A tryptophan followed by a phenylalanine, near the end of the chain, was the most distinctive feature of this site. The target was the Transcription regulator AsnC/Lrp ligand binding domain-containing protein, possibly just one domain of it, and the binder was an 82-residue minibinder.

Target sequence: MAANAYVLVNIEPAMTREVVDRLNSISGAAVREVLGPYDAVVELEAGTVEDITEIMRHRIRPINGVTNTVTCLWFTNSV

Starting binder: MSEEMREKLREMMVKVREMEKQGYSDEEIHDFIIKYFKEHEDVFGKFQMDGYDPENFTPEQRKQMVEPMKIIGEAFGLDKPQ

Predicted starting complex, target first:
């Protein structure tokens, strides 16, 4: 059983490099910087939805320079 | 993410891009996306979004989902055929 999620992130412009480096250090995360109303998208994979929530709450949101996290779309494979 | 799941997302996003080119509204594209996830529950499992009930989207929510999905597709190369 696995869970996957996409998280849209706004980042303080002066801190983009530091934040992206911190996001890239998260196990199970793939980060892409984007143009438009968001600054990055994080693709997460973990064992459960609870693990995804823990990553968002304790690894992503506390990063200095993350100003917003919006729309956590996730899937729970029922196998 | 499994290769099967990634391929299904790509199929969906290619169709979303085509629907945009043909002039479909954001509400119509949103409804397609929801239907697609429901039709492929064997691959995706249950679909969830923060603050949204997949059975009851407001008109504003039906407009707001399309842009995030397009951003995700572009960021991870899911909006182009292989």

All structures and binding effects below were predicted by computation, and none was measured.

That aromatic pair was target W74 and F75. The binder's short strand ran alongside them, with K46 and Q48 making backbone hydrogen bonds to target T76 and W74. Its third helix lay across the target's sheet, around Y6, L8 and V41, while binder M1 and R6 reached target E45 and E43. Each mutant was built from the reference, meaning the best design so far, and compared with it.

## Mutant 1: M1A

M1A was predicted to diminish binding sharply. Binder M1 had rested against target N4 and Y6, with a backbone hydrogen bond to E45. With alanine, no reliable complex emerged. Alanine retains the backbone, so the long, nonpolar side chain was probably what mattered.

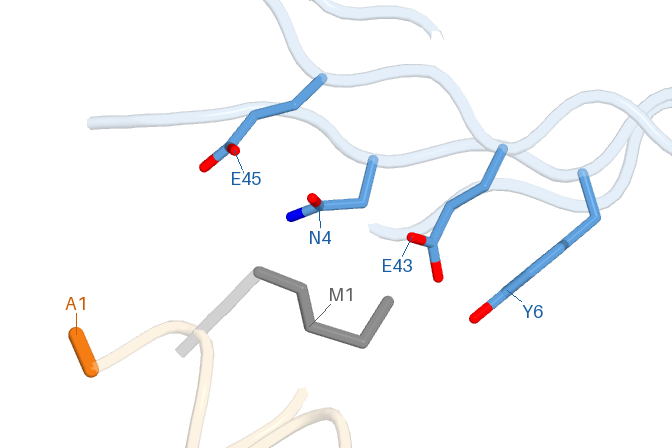
M1A laid onto the earlier pose near target N4, Y6, E43 and E45, with the old side chain gray, the new one orange and target residues blue. In every panel, a dashed line is a polar contact in that particular model; a bond that most other predictions lack is treated as absent in the text.

## Mutant 2: M1N and D50W

With M1N and D50W, computed binding went down. Binder N1 lost methionine's hold on the target, while W50 lay against target V49 and W74, where aspartate had only grazed C72 and W74. The binder shifted: its R6 swapped salt bridge partners from target E43 to E45, and its R10 came near the like-charged target R32. Neither substitution could be blamed alone.

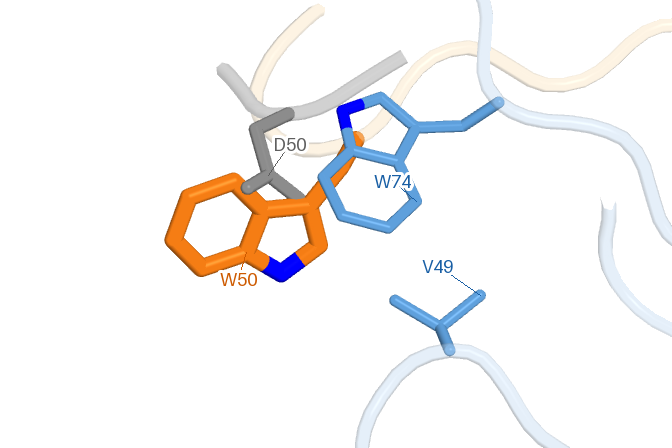
D50W near target V49 and W74, with the old binder laid onto the new pose.

## Mutant 3: A75P

A75P was computed to be strongly unfavorable. Binder A75, in the third helix, had fitted against target R32 and V41, and the mutant had no dependable pose. Proline lacks the amide hydrogen that a helix needs, so it may have distorted this stretch of the interface.

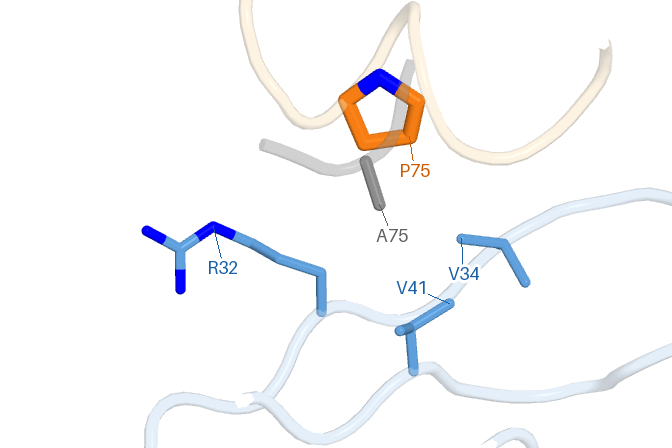
A75P laid onto the earlier pose near target R32, V34 and V41.

## Mutant 4: E67N and F76N

Predicted binding was greatly reduced by E67N with F76N, and the docking became uncertain. Binder E67 had only brushed target P37, whereas F76 had covered target Y6, A30, R32, V41 and E43. Trading that broad ring for a small amide was the likelier cause, though the pair did not isolate it.

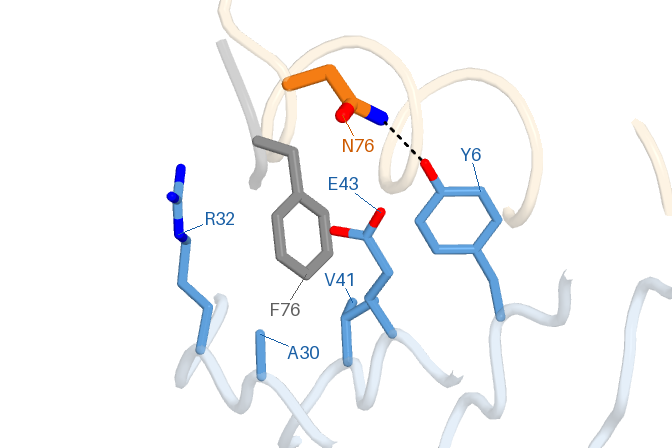
F76N near target Y6, A30, R32, V41 and E43.

## Mutant 5: M1Q

M1Q was predicted to be very damaging. No convincing pose remained to replace methionine's contacts with target N4, Y6 and E45. Glutamine is about as long as methionine but ends in a polar amide, suggesting that length alone was not enough beside the tyrosine ring.

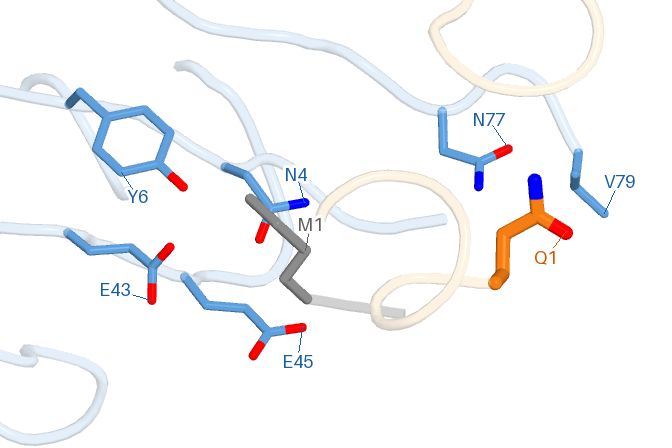
M1Q laid onto the earlier pose near target N4, Y6, E43 and E45.

## Mutant 6: L9R

Computed binding fell steeply with L9R. Binder L9, in the first helix, had made only glancing contact with target Y6 and F75, yet arginine left the complex poorly defined. Such light contacts did not explain the result, though the charge may have disturbed the binder's own packing.

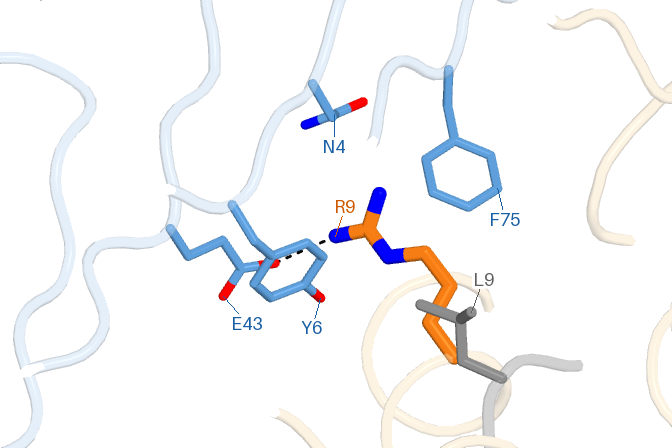
L9R near target N4, Y6, E43 and F75.

## Mutant 7: R6M and A75S

R6M with A75S was computed to be highly unfavorable, and no pose could be trusted. Methionine could not reproduce the salt bridge from binder R6 to target E43, and serine added a hydroxyl where alanine had met target R32 and V41. Either change could have contributed.

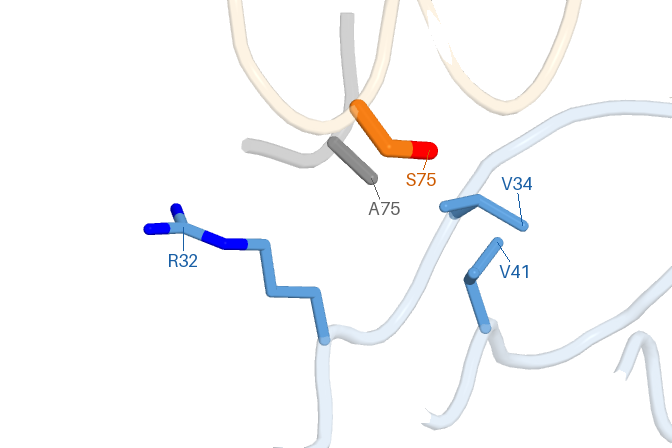
A75S near target R32, V34 and V41.

## Mutant 8: F47P and I72V

Predicted binding was reduced by F47P and I72V. Binder F47 had leaned on target F75, but proline only skimmed W74, and it generally suits strand pairing poorly. Binder V72 kept isoleucine's contact with target Y6. New contacts, including a backbone hydrogen bond from binder F44 to target T76, evidently did not compensate.

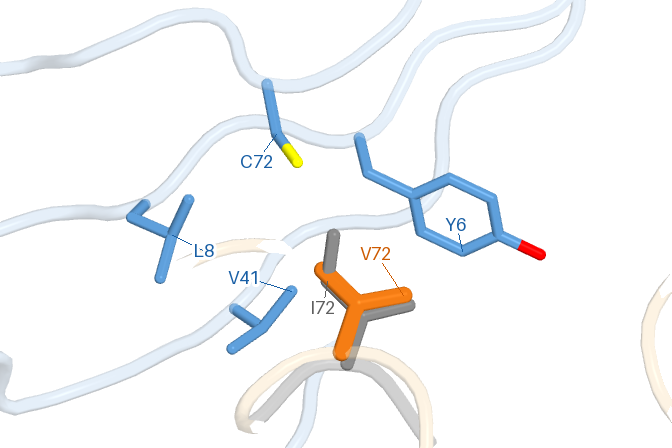
I72V near target Y6, L8, V41 and C72.

## Mutant 9: M1H and K46R

M1H with K46R was predicted to diminish binding severely. Binder M1 had covered target N4 and Y6, and K46 had hydrogen-bonded to target T76, but the mutant could not be placed reliably. The result fitted the earlier losses on replacing M1, without clearing K46R.

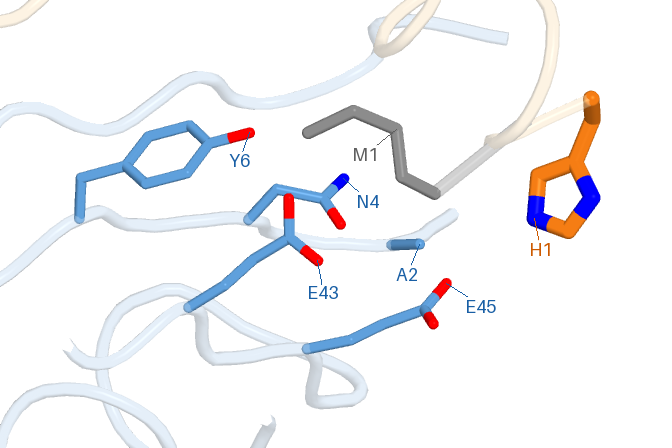
M1H laid onto the earlier pose near target N4, Y6, E43 and E45.

## Mutant 10: F76K

For F76K, computed binding went far down, and no credible pose was found. Lysine might seem a good partner for target E43, but binder F76 had also covered target Y6, A30, V41 and the positively charged R32. This patch apparently favored a broad nonpolar face over a flexible, charged chain.

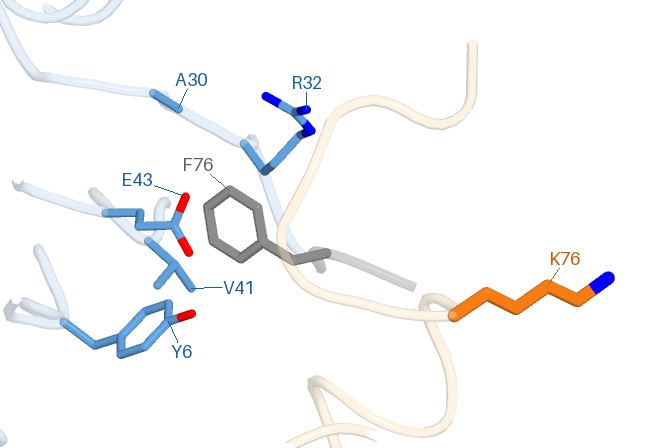
F76K laid onto the earlier pose near target Y6, A30, R32, V41 and E43.

## Mutant 11: M49F and D50A

M49F and D50A were predicted to be tolerated, with binding about unchanged. Binder F49 touched target T71 where methionine had touched L73, and A50 made a backbone hydrogen bond with target C72, which aspartate had hardly reached. These contacts brought no clear gain, so the starting design remained the reference.

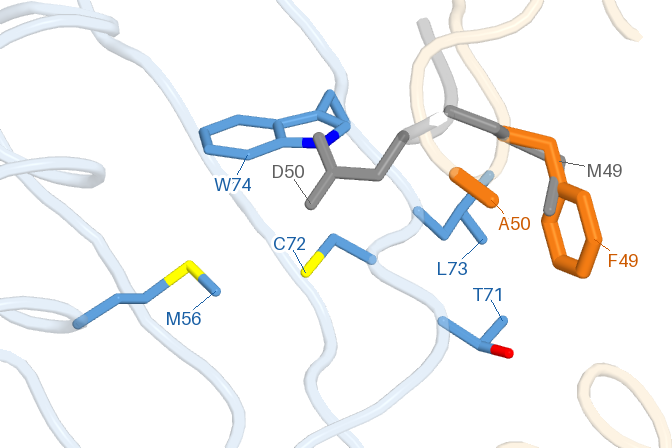
M49F and D50A near target M56, T71, C72, L73 and W74.

## Mutant 12: K46N

K46N was predicted to boost binding greatly. Binder K46 had paired its backbone with target T76, whereas N46 paired with F75 and lay against its ring. Binder Q48 also gained contact with target F75, while M5 and F47 settled against target W74.

The strand appeared to have slid by one residue. Because side chains alternate faces along a strand, such a slip would present the tryptophan to the binder's nonpolar residues. That probably explained the gain, although the contacts did not show why asparagine favored it. This mutant became the reference.

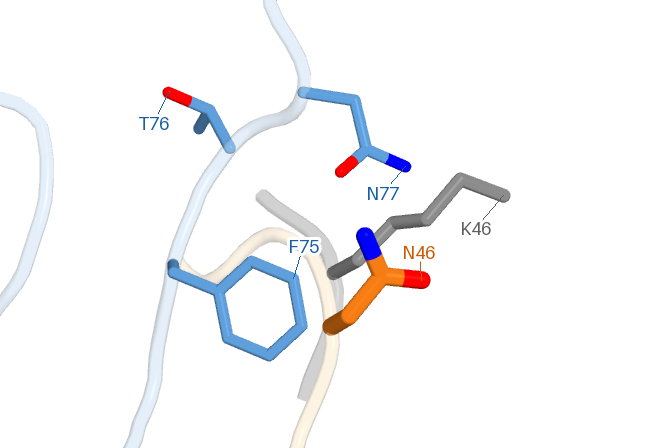
K46N near target F75, T76 and N77.

## Mutant 13: E67D and A75N

E67D with A75N was predicted to be heavily damaging. Binder D67 lost glutamate's faint contact with target P37, and N75 met target V34 instead of R32 and V41. Asparagine may have been too large and polar for alanine's place, but both new residues are also poorer helix formers.

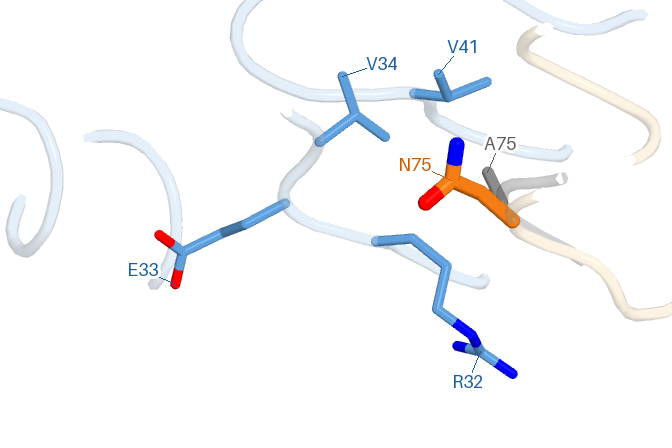
A75N near target R32, E33, V34 and V41.

## Mutant 14: F47W and F76V

Predicted binding was much reduced with F47W and F76V. Binder W47 only grazed target C72, L73 and W74, where phenylalanine had sat firmly on W74. Binder V76 kept target Y6 but lost A30, R32, V41 and E43. Valine was nonpolar yet apparently too small to span the patch, though F47W may have shared the blame.

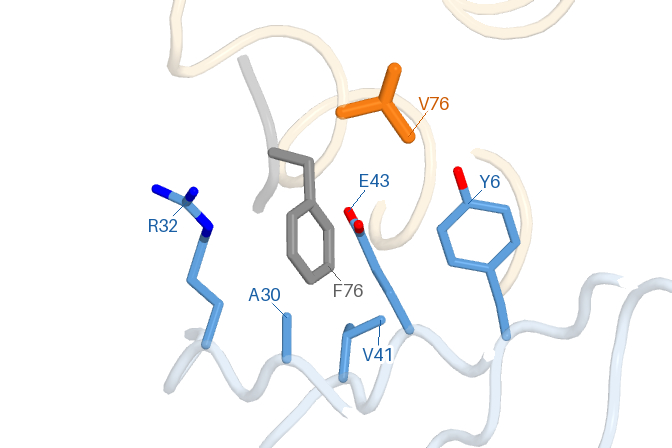
F76V near target Y6, A30, R32, V41 and E43.

## Mutant 15: D50N and P68V

Computed binding went up with D50N and P68V. In the reference, binder D50 already touched target V70 and hydrogen-bonded to T71 through both backbone and side chain. Asparagine kept those bonds without the charge. Binder V68 retained proline's contact with target L8 and added Y38.

Nearby, binder Q64 gained a hydrogen bond to target Y38 and I72 reached target L8, while F47 reached target C72 and A75 lost target V41. Removing a helical proline may have seated the third helix better, but neither substitution was tested alone. Both were carried into the new reference.

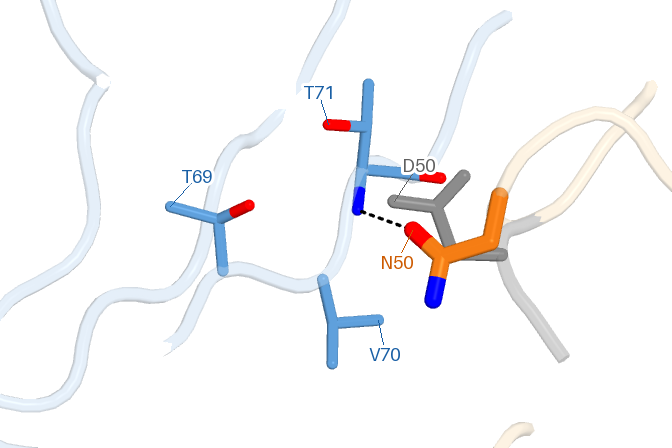
D50N near target T69, V70 and T71.

## Mutant 16: F47V and N50Y

F47V with N50Y was computed to be very unfavorable. Binder V47 gave up phenylalanine's packing on target C72 and W74, and binder F37 and F44 lost the tryptophan too. Binder Y50 kept the backbone pairing with target T71 but lost the side-chain hydrogen bond. The aromatic cluster seemed to have loosened, though neither change was isolated.

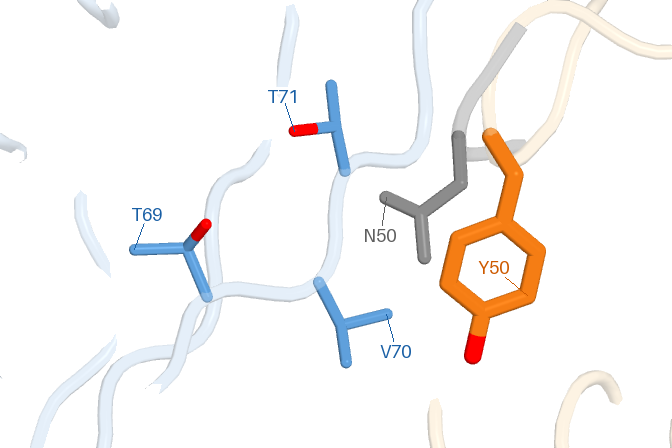
N50Y near target T69, V70 and T71.

## Mutant 17: R6Q and M49Y

R6Q and M49Y were predicted to diminish binding. Neutral glutamine lost binder R6's salt bridge to target E43, while Y49 kept methionine's contacts with target V70 and C72. Binder N50 also lost its side-chain bond to target T71, and M69 left target C72. The missing charge or the bulkier ring could have been responsible.

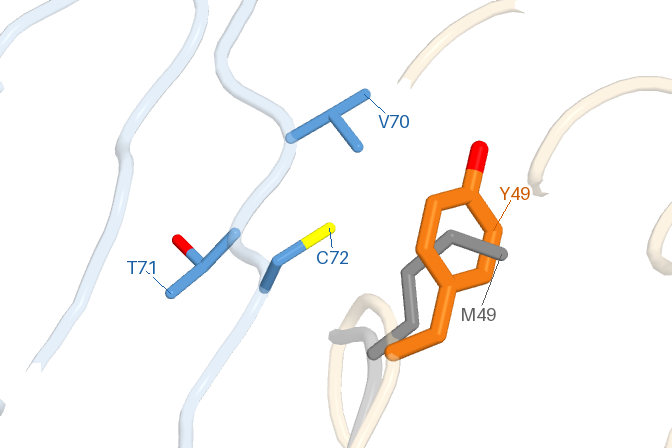
M49Y near target V70, T71 and C72.

## Mutant 18: F37K and G45A

Computed binding dropped a long way with F37K and G45A. Binder F37, in the second helix, had pressed against target W74, and lysine made no lasting contact. Binder A45 lost glycine's slight contact with target F75 and T76. Losing the ring was a plausible cause, but alanine may also have constrained the loop entering the strand.

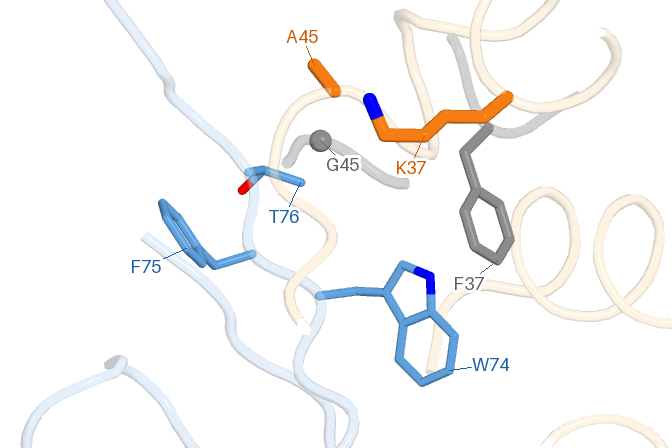
F37K and G45A near target W74, F75 and T76.

## Mutant 19: F47W and Q64Y

F47W with Q64Y was predicted to be severely damaging. Binder W47 lay on target F75 rather than C72 and W74, perhaps because it was too large for phenylalanine's space. Binder Y64 lost glutamine's hydrogen bond to target Y38 and only brushed V70, while V68 lost target Y38 and I71 lost target V34. The two effects could not be separated.

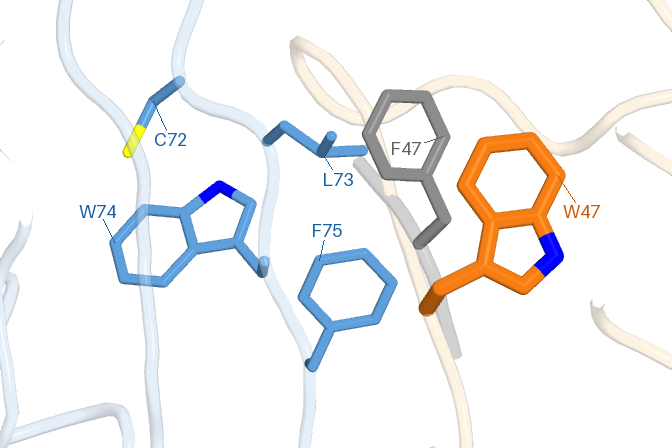
F47W near target C72, L73, W74 and F75.

## What the target wanted

The best design was mutant 15, carrying K46N, D50N and P68V. Its modelled interface was confident, and its predicted binding was greatly improved over the start.

Final binder: MSEEMREKLREMMVKVREMEKQGYSDEEIHDFIIKYFKEHEDVFGNFQMNGYDPENFTPEQRKQMVEVMKIIGEAFGLDKPQ

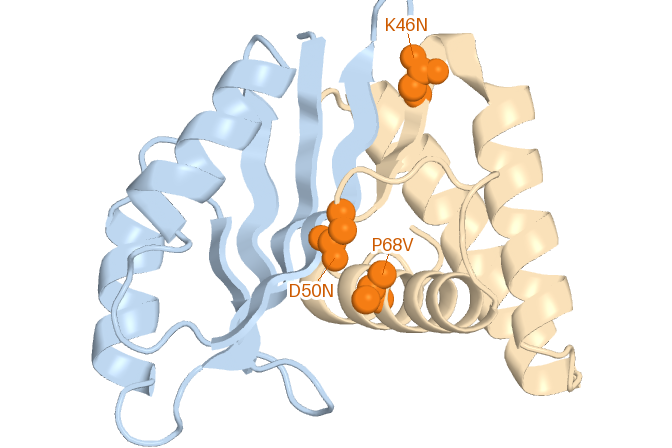
The final complex, with the target pale blue, the binder pale orange and side chains that differ from the start as orange spheres.

The predictions favored a strand with binder N46, Q48 and N50 pairing backbone to backbone with target F75, L73 and T71. That alignment surrounded target W74 with binder M5, F37, F44, F47 and M69. Phenylalanine appeared to be the right size at binder position 47, although its replacements were always tested alongside another substitution.

On the target's sheet, the predictions favored a broad aromatic ring at binder position 76, a small alanine at 75, and branched nonpolar side chains at 68, 71 and 72, facing target Y6, L8, V34 and Y38. They also favored methionine at binder position 1 and leucine at 9, and were consistent with keeping R6 opposite target E43 and Q64 beside target Y38.

The changes to avoid, by these predictions, were small or polar residues at binder positions 1 and 76, a charge at 9, proline or polar groups at 75, and anything that stripped the nonpolar cover from target W74.